# Designing a nanobody against phosphoglycolate phosphatase

The target is a bacterial phosphoglycolate phosphatase, an enzyme that removes phosphate from 2-phosphoglycolate; the chain used here may be a single domain of it. The binder is a nanobody of 120 residues. Both chains are numbered sequentially from their first residue.

Target sequence: MTSSAPVRAVLFDLDGTLLDTAPDMIGALNALRDERGLEPLPFADLRPFVSHGSVALVRLGFPDATPSEFETLRQRFLELYGARIAEGTRPFPGTEALLDALEERRIPWGIVTNKPTRLTEALLEALELRHRACSVVCGDTFPERKPHPRPLLHAAAEAGAAPTQCLFVGDAQRDVLAARAAQMRALVARFGYIGPEDRVDSWPAHGWIDSPLDVLGWLDREADDPFLRR

Starting nanobody: QVQLVETGGGLVQAGGSLRLSCAASGNLDNILVMGWFRQAPGKQRELVAAITGRGIKLYADSVKGRFTISRDNTKGSVYLQMNSLKPEDTAVYYCAASKLITTEHLEDYWGRGTQVTVSS

Predicted structure:
Amino acid sequence: MTSSAPVRAVLFDLDGTLLDTAPDMIGALNALRDERGLEPLPFADLRPFVSHGSVALVRLGFPDATPSEFETLRQRFLELYGARIAEGTRPFPGTEALLDALEERRIPWGIVTNKPTRLTEALLEALELRHRACSVVCGDTFPERKPHPRPLLHAAAEAGAAPTQCLFVGDAQRDVLAARAAQMRALVARFGYIGPEDRVDSWPAHGWIDSPLDVLGWLDREADDPFLRR
Amino acid sequence: QVQLVETGGGLVQAGGSLRLSCAASGNLDNILVMGWFRQAPGKQRELVAAITGRGIKLYADSVKGRFTISRDNTKGSVYLQMNSLKPEDTAVYYCAASKLITTEHLEDYWGRGTQVTVSS
């Protein structure tokens, strides 16, 4: 008799969880600032906001922009980012070993991101990850985005797993909320883009991880396991 | 949803100092940046200083070296220390905040303003 693994699929956020996208996203913002004659902002100060996307980064980079100026800047940011989509972006340390271990155990894994499809596909192709994911759900796949549960529920169906058999891993509050709404267990990637305003210990997650490989310790737990990291 | 209330304005002689305070209340989740704008009569509103949660500070060139912005992250309060004031600093000073509602949508919030008058 085998003890069933309680996790039958693993779903990941992209930015700040699977991939360290900060070098290219921050690089694009500072290239935009250079185009406008402004000094670069420090990488370390922008890093916590990368998971909030182009809207957040452009507001941080141009706090005085009018609404029409803001949209022009945001479109230029996206052009600059697209042109450098994978120059510095790499998987976080331990991610390749994690994905190899999931595949050896025949546990499907997928991606649920608020990143737009065009940028997500370009990035995943450049890093040779697209063909390995069982599902890739992007910010424009549905009208609803995280924290709405629909993107996660769709990815679970594509993975052939019930929501209670899924583990969702992300670095933002919206990831935890989406997983809870989808009735999935949520882990917080504490190595991701977490800022001083994030009260991570108050998020209703099942637990958190400090390295991608820590996910392996969660694969054999039953769905109702009361264990939470302290 | 966010309410901003400025205090600390007033009349001061040139060379003097004032400290403005901005108290934020309501739902303060996901405020990316807070700051101060000012508007003198007949002029466009302009950025004075801005600060992020990580402490990135941005200043208008006209106030660099004289004004200091700071933020109390636990309270969501923002302060502007104004030293070496000049008559040209006379304006209504507004506290502002940008809040991320979704990854595609910001909302900007403004206080009612506080008058700063610098007499020569």
């Amino acid at each position: 008799m085998t003890s069933s693994a309680p996790v039958r699929a693993v779903l990941f956020d992209l930015d700040g969880t699977l991939l360290d996208t900060a070098p290219d996203m921050i690089g694009a913002l500072n290239a935009l600032r250079d185009e406008r004659g402004l000094e670069p902002l420090p990488f370390a100060d922008l890093r916590p906001f990368v998971s909030h996307g182009s809207v957040a980064l452009v507001r941080l980079g141009f706090p005085d922009a009018t609404p029409s100026e803001f949209e022009t800047l945001r479109q230029r940011f996206l052009e600059l980012y697209g042109a450098r989509i994978a120059e510095g972006t790499r998987p976080f340390p331990g991610t390749e070993a994690l994905l190899d271990a999931l595949e050896e155990r025949r546990i499907p894994w997928g991606i649920v991101t608020n990143k737009p499809t065009r940028l997500t596909e370009a990035l995943l192709e450049a890093l040779e990850l697209r063909h390995r994911a069982c599902s890739v759900v992007c910010g424009d796949t549905f009208p609803e985005r995280k924290p709405h549960p629909r993107p996660l529920l769709h990815a679970a169906a594509e993975a052939g797993a019930a929501p209670t058999q899924c583990l969702f891993v992300g670095d933002a509050q919206r990831d935890v909320l989406a997983a809870r709404a989808a009735q999935m267990r949520a882990l917080v990637a504490r190595f991701g883009y977490i800022g001083p305003e994030d009260r991570v210990d108050s998020w209703p997650a099942h637990g958190w991880i400090d390295s991608p490989l820590d996910v392996l310790g969660w694969l054999d737990r039953e769905a109702d396991d009361p264990f939470l990291r302290r | 949803q966010v309410q901003l209330v400025e205090t600390g304005g007033g009349l001061v002689q040139a060379g003097g100092s004032l400290r403005l305070s901005c108290a934020a209340s309501g739902n303060l989740d996901n405020i990316l940046v807070m700051g101060w704008f000012r508007q003198a009569p007949g002029k466009q509103r302009e950025l004075v200083a801005a600060i992020t949660g990580r402490g990135i500070k941005l200043y208008a060139d006209s106030v660099k070296g004289r004004f200091t912005i700071s933020r109390d992250n636990t309270k969501g309060s923002v302060y502007l220390q104004m030293n070496s004031l000049k008559p040209e600093d006379t304006a209504v000073y507004y506290c502002a905040a940008s809040k991320l509602i979704t990854t595609e949508h910001l909302e900007d919030y403004w206080g009612r303003g506080t008058q700063v008058t610098v007499s020569s």

The site on the target combines helical surface with neighbouring loops. The helices supply a greasy strip (L46, F49, V55, A56, L60, F70) interrupted by charged residues such as D45, R59 and R174. The loops add prolines (P42, P63, P196), acids (D64, E197) and the polar or basic N114 and R145. In the starting model, CDR2 of the nanobody lies near D45, F49 and P196, while CDR3 runs along the helix from H52 to R59.

Every structure here is a computed model, and every verdict on binding comes from scoring such models, not from an experiment.

## 1. L106Q

L106, in CDR3, lies against the target's V55, R59 and F70. This variant replaces it with glutamine, which is similar in length but polar.

The predicted binding is essentially unchanged, so L106 stays. Q106 keeps all three contacts and adds a hydrogen bond to the target's R59. Elsewhere, two of the binder's salt bridges disappear, R71 with E197 and D108 with R59. The new polar contact may roughly offset those losses.

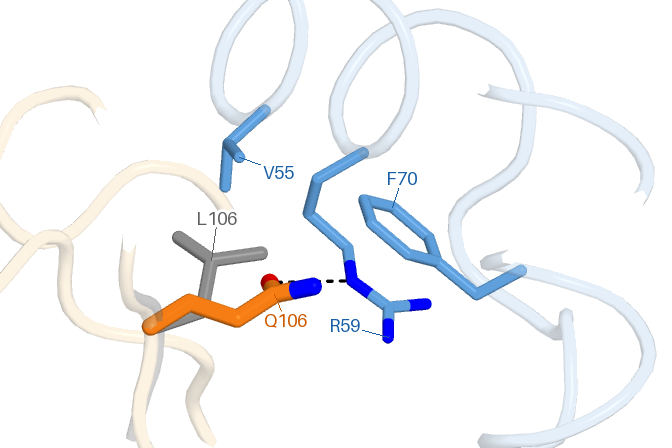
L106Q in close-up, with the old side chain in gray, the new one in orange and target residues V55, R59 and F70 in blue. Here and below, any dashes link polar atoms that lie close in one sampled model; the description keeps to bonds found in a majority of the models.

## 2. N30G

N30 sits in CDR1 at the edge of the interface, where it makes only marginal contact with the target's H52. Glycine removes the side chain altogether.

No real change is predicted, and N30 is retained. G30 has no lasting contact with the target. The likely reason is that the asparagine had little to lose.

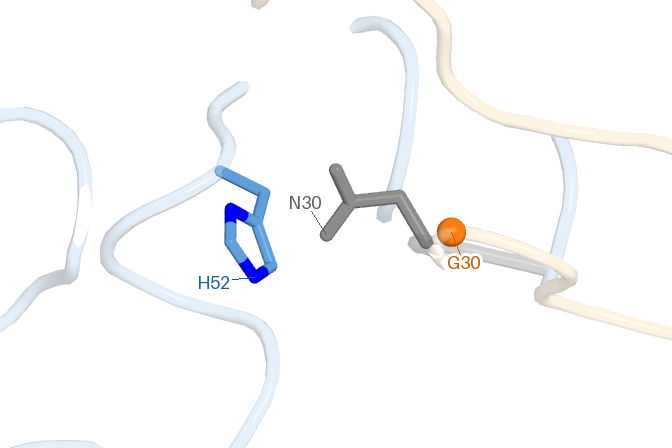
N30G in close-up, with target residue H52.

## 3. D108E

D108, near the end of CDR3, forms a salt bridge with the target's R59. Glutamate carries the same negative charge on a side chain one carbon longer.

This substitution is predicted to strengthen binding, and E108 is carried forward in the best design so far. The salt bridge to R59 is still there, while the one between the binder's R71 and the target's E197 is lost. The contacts alone don't explain the gain; the extra reach of glutamate may simply suit R59 better.

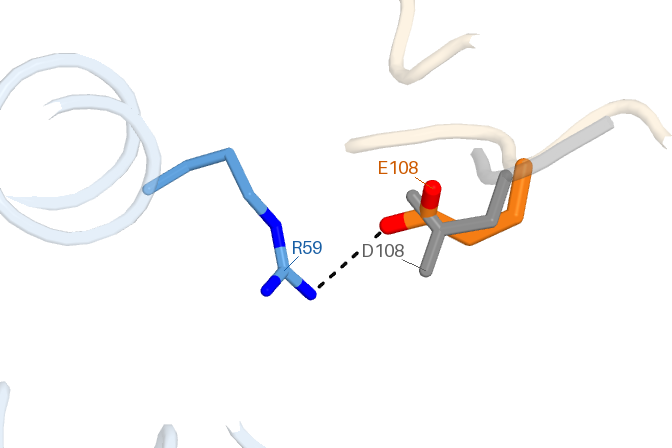
D108E in close-up, with target residue R59.

## 4. L32F

L32 in CDR1 touches F49, A56, R59 and L60 on the target. Phenylalanine keeps the position hydrophobic but makes it bulkier and aromatic.

The result is a predicted loss, so L32 remains. F32 still meets A56, R59 and L60 but no longer F49. Its neighbours shift too: V33 trades R59 for L60, L47 moves from the side of D64 to P63 while its backbone hydrogen-bonds to D64, and A50 loses P63. A plausible reading is that the larger ring fits poorly in a space that suits leucine.

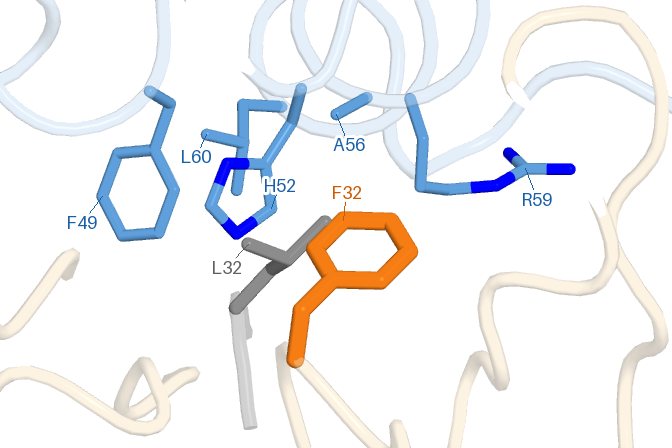
L32F in close-up, with target residues F49, H52, A56, R59 and L60.

## 5. R54D/L106F

Two positions change together. In CDR2, R54 touches D45, P48, F49 and P196 and forms a salt bridge with D45; aspartate reverses its charge. In CDR3, L106 again covers V55, R59 and F70, and phenylalanine enlarges it.

The variant suffers a large predicted loss, and neither substitution is kept. The modelling finds no reliable placement for it, so there are no new contacts to interpret. Putting a negative charge near the target's D45 is a likely problem, but the pair was tried only together and the blame can't be divided.

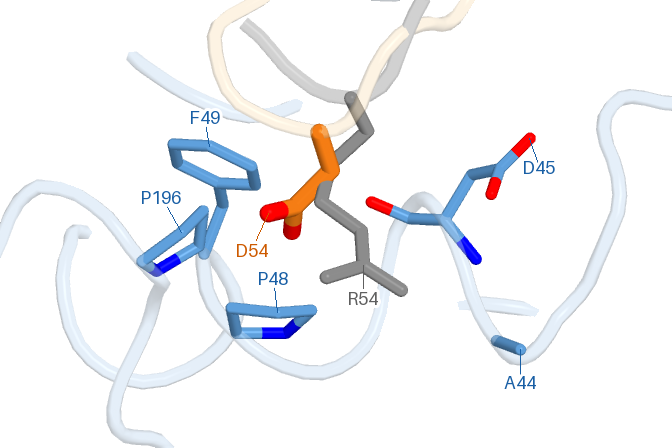
R54D in close-up, with target residues A44, D45, P48, F49 and P196.

## 6. R54Y/T103Q

R54 is changed again, this time to tyrosine, which gives up the positive charge and its salt bridge with D45 in exchange for an aromatic ring. In the same variant, T103 of CDR3, which touches the target's H52 and R174, becomes the longer, polar glutamine.

The pair brings a predicted gain, and both substitutions join the best design so far. Y54 rests on P48, F49, G195 and P196. Q103 touches H52, N114 and R174, with hydrogen bonds to N114, to R174 and to the backbone of S51. An aromatic ring among prolines and a longer polar side chain among polar groups both make sense here, though the model doesn't show how much each contributes.

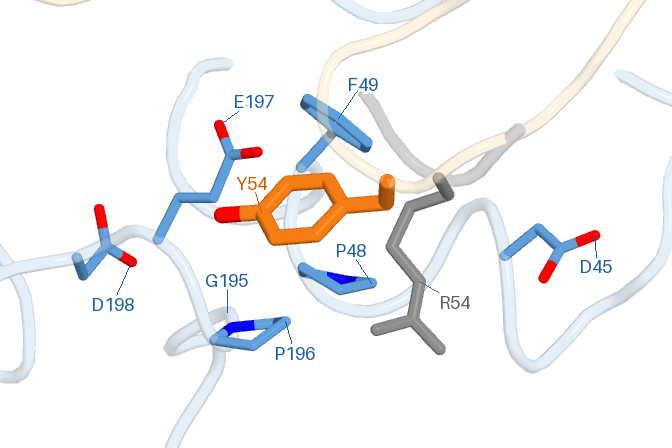
R54Y in close-up, with target residues D45, P48, F49, G195, P196, E197 and D198.

## 7. S98R/Q103K

Both substitutions fall in CDR3 and both add positive charge. S98 is a small residue against the target's R59. Q103 holds the contacts just described, with H52, N114, R174 and the backbone of S51.

Binding is predicted to weaken greatly, and S98 and Q103 both stay. Once more the model offers no dependable pose, hence no contacts to compare. Repulsion is a reasonable suspicion, since the new arginine and lysine would face a surface that already presents R59 and R174. Which of the two does more harm is unknown.

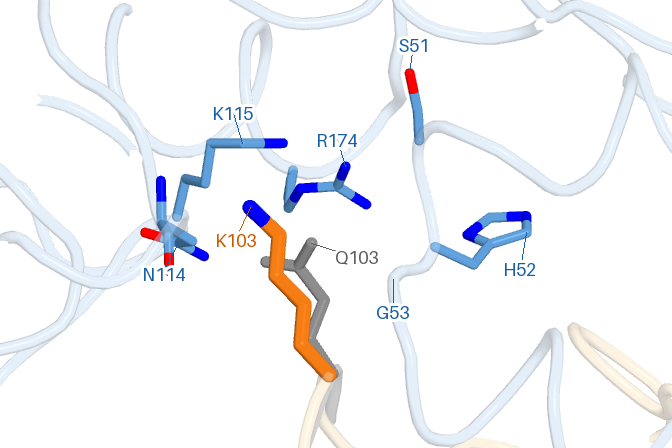
Q103K laid onto the earlier design's pose, with target residues S51, H52, G53, N114, K115 and R174.

## 8. Y54E

Y54 in CDR2 spreads over P48, F49, G195 and P196. Glutamate replaces the ring with a flexible, negatively charged chain, and nothing else changes.

A loss is predicted, and Y54 is kept. E54 reaches only F49 and P196. The target's D45 and E197 lie in this area, so a further negative charge is probably unwelcome.

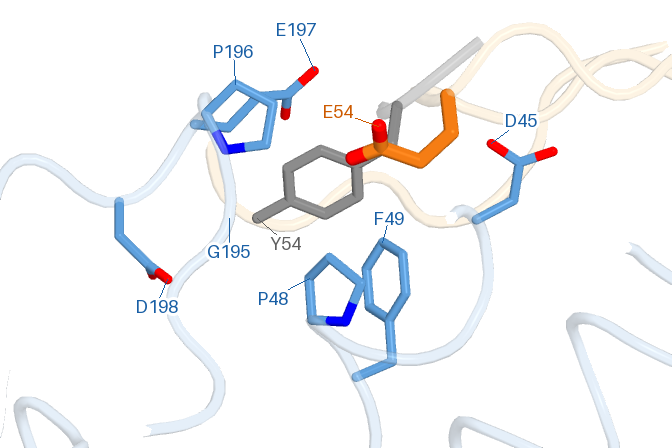
Y54E in close-up, with target residues D45, P48, F49, G195, P196, E197 and D198.

## 9. G53A/L106I

The binder's G53, in CDR2, has only a fleeting contact with the target's E197, and alanine adds a single methyl group. L106, against V55, R59 and F70, becomes isoleucine, a hydrophobic residue of the same size but different shape.

Prediction puts this variant level with the best design so far, which carries on unaltered. A53 makes only slight contact with F49 and L60, while I106 keeps all three partners of the leucine. Nearby, V33 gains P63, and Y54 gains D45 but loses G195. With so much of the interface preserved, a neutral result is unsurprising.

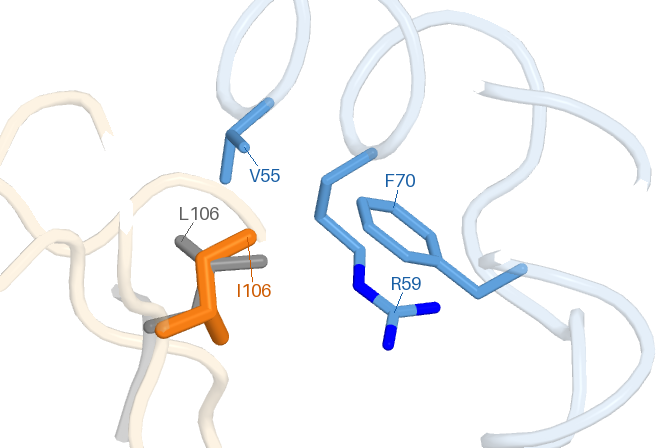
L106I in close-up, with target residues V55, R59 and F70.

## 10. Y54M/Q103Y

Y54, lying on P48, F49, G195 and P196, becomes methionine, which is hydrophobic but not aromatic. Q103, with its hydrogen bonds to N114, R174 and the S51 backbone, becomes tyrosine.

The double variant is predicted to bind less well, so Y54 and Q103 both remain. M54 retains only F49 and P196. Y103 touches H52, G53, N114 and R145 on the target, and its backbone hydrogen-bonds to R145, but the glutamine's side-chain hydrogen bonds are gone. The binder's E104 also leaves R145 for S54 and V55, and L100 loses A56. The lost polar contacts may matter, but the two changes can't be separated.

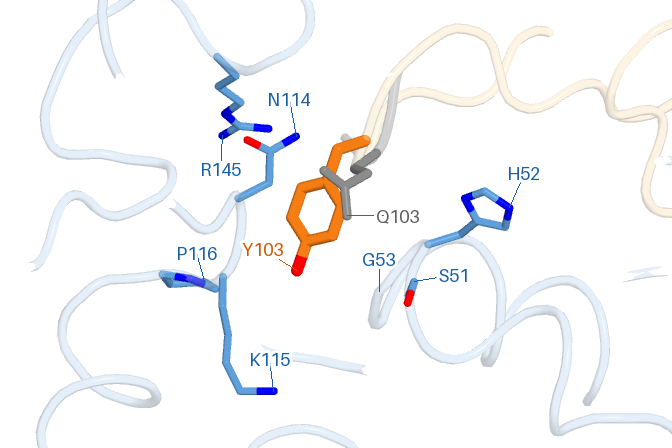
Q103Y in close-up, with target residues S51, H52, G53, N114, K115, P116 and R145.

## 11. L106T

Here L106 is changed alone, to threonine, which is shorter and partly polar. The leucine covers V55, R59 and F70 on the target.

The model predicts a large loss, and L106 stays in place. T106 only just reaches V55, and the contacts with R59 and F70 vanish. Threonine is probably too short to fill the space.

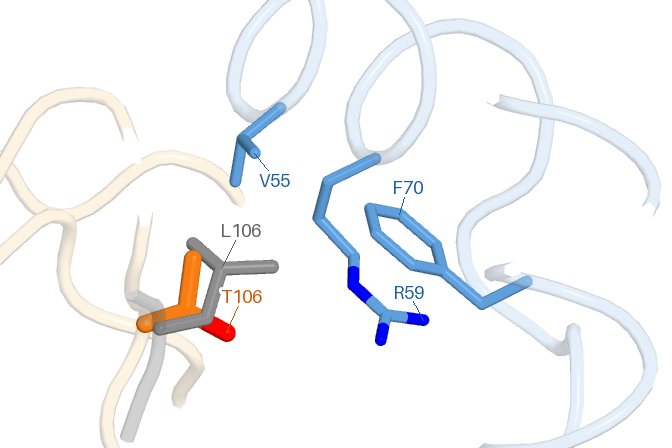
L106T in close-up, with target residues V55, R59 and F70.

## 12. G55V

G55 lies in CDR2 beside Y54 and has no lasting contact with the target. Valine gives the position a compact hydrophobic side chain.

This single substitution yields a large predicted gain, and V55 enters the best design so far. The binder's V55 now touches the target's D45. Around it, V33 meets P63, Y54 adds E197, and T52 hydrogen-bonds to the backbone of L60. One contact with D45 seems too little to explain the size of the effect; valine may also make the loop less flexible than glycine does.

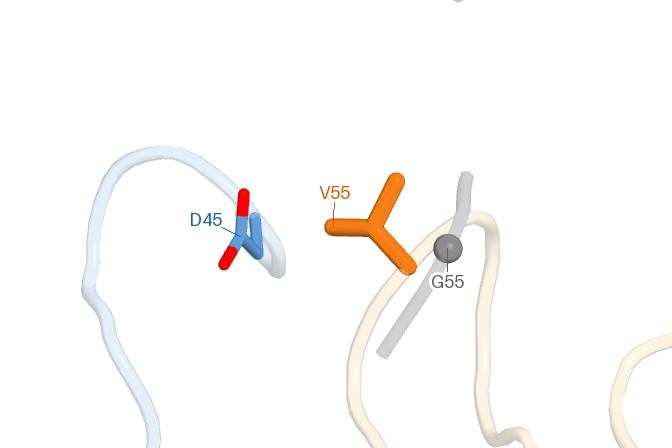
G55V in close-up, with target residue D45.

## 13. T52A

T52, also in CDR2, touches the target's L60 and hydrogen-bonds to its backbone. Alanine keeps a small side chain but can't make that bond.

Predicted binding holds steady, and T52 is retained. A52 still touches L60, V33 now reaches L60 as well, and I56 loses P42. The hydrogen bond apparently contributes little, perhaps because contact with L60 survives without it.

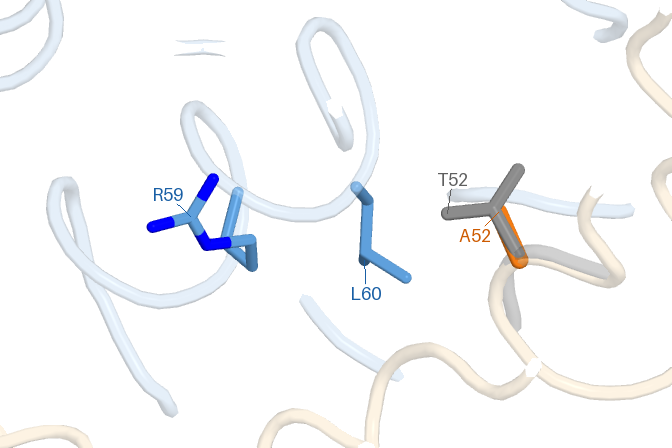
T52A in close-up, with target residues R59 and L60.

## 14. S98A

S98 in CDR3 rests against the target's R59. Alanine is about as small and removes only the hydroxyl group.

The prediction barely distinguishes the two, and S98 stays. A98 keeps the contact with R59, which suggests that small size matters more here than polarity.

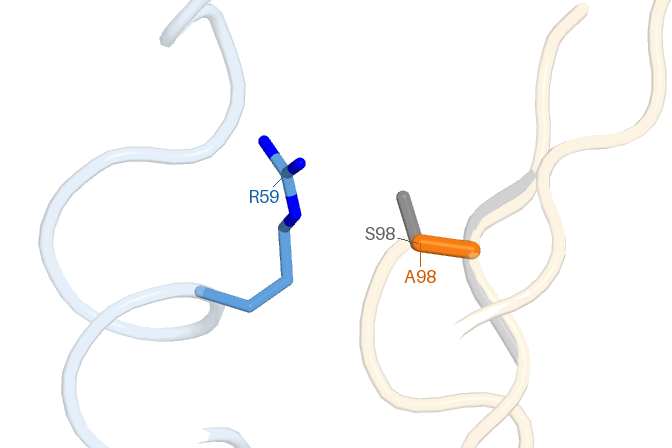
S98A in close-up, with target residue R59.

## 15. L58W

L58, at the far end of CDR2, touches the target's P63. Tryptophan is much larger and aromatic.

It is predicted to weaken binding, so L58 is kept. W58 holds P63 and adds D64, and T52 gains P63. In return, F37 loses D64, and Y54 loses P48 and G195. The bulk of tryptophan probably disturbs its neighbours more than its own extra contact repays.

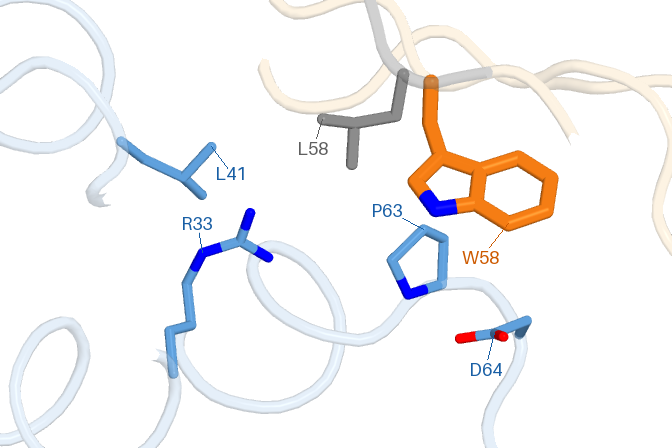
L58W in close-up, with target residues R33, L41, P63 and D64.

## The final design

The overall best is the design carrying D108E, R54Y, T103Q and G55V. It is predicted to bind far better than the starting nanobody, and its modelled interface is confident.

Final nanobody: QVQLVETGGGLVQAGGSLRLSCAASGNLDNILVMGWFRQAPGKQRELVAAITGYVIKLYADSVKGRFTISRDNTKGSVYLQMNSLKPEDTAVYYCAASKLITQEHLEEYWGRGTQVTVSS

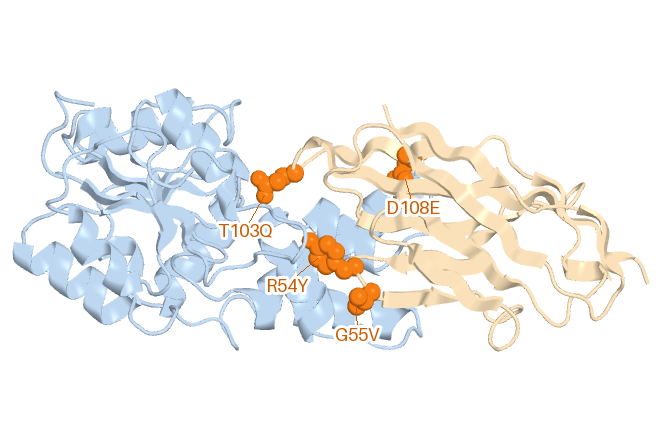
The whole final complex, with the target in pale blue, the binder in pale orange and the side chains that differ from the start as orange spheres.

## What this target wants from a binder

The predictions favor a CDR2 that covers the surface around D45, F49 and P196. At position 54 they favor tyrosine: glutamate alone is predicted to be worse, and aspartate and methionine fared badly in pairs. Avoid negative charge there, close to the target's D45 and E197. At 55, valine is strongly preferred to glycine. Position 58 suits leucine better than tryptophan, while 52 accepts threonine or alanine.

In CDR3, position 106 needs a side chain long enough to cover V55, R59 and F70. Leucine, isoleucine and glutamine all appear to serve, although isoleucine was tried alongside another change; threonine falls short. Position 108 should be acidic to pair with R59, with glutamate favored over aspartate. Position 98 should stay small. Glutamine looks good at 103, where it meets N114 and R174, but every change there came with another, so that lesson is tentative. Adding positive charge at 98 and 103 together is best avoided.

In CDR1, leucine is favored over phenylalanine at 32, and position 30 matters little. The binder's I56, against L41, P42, D45 and L46, and E104, paired with R145, also support the final model, but neither was varied, so their importance remains open.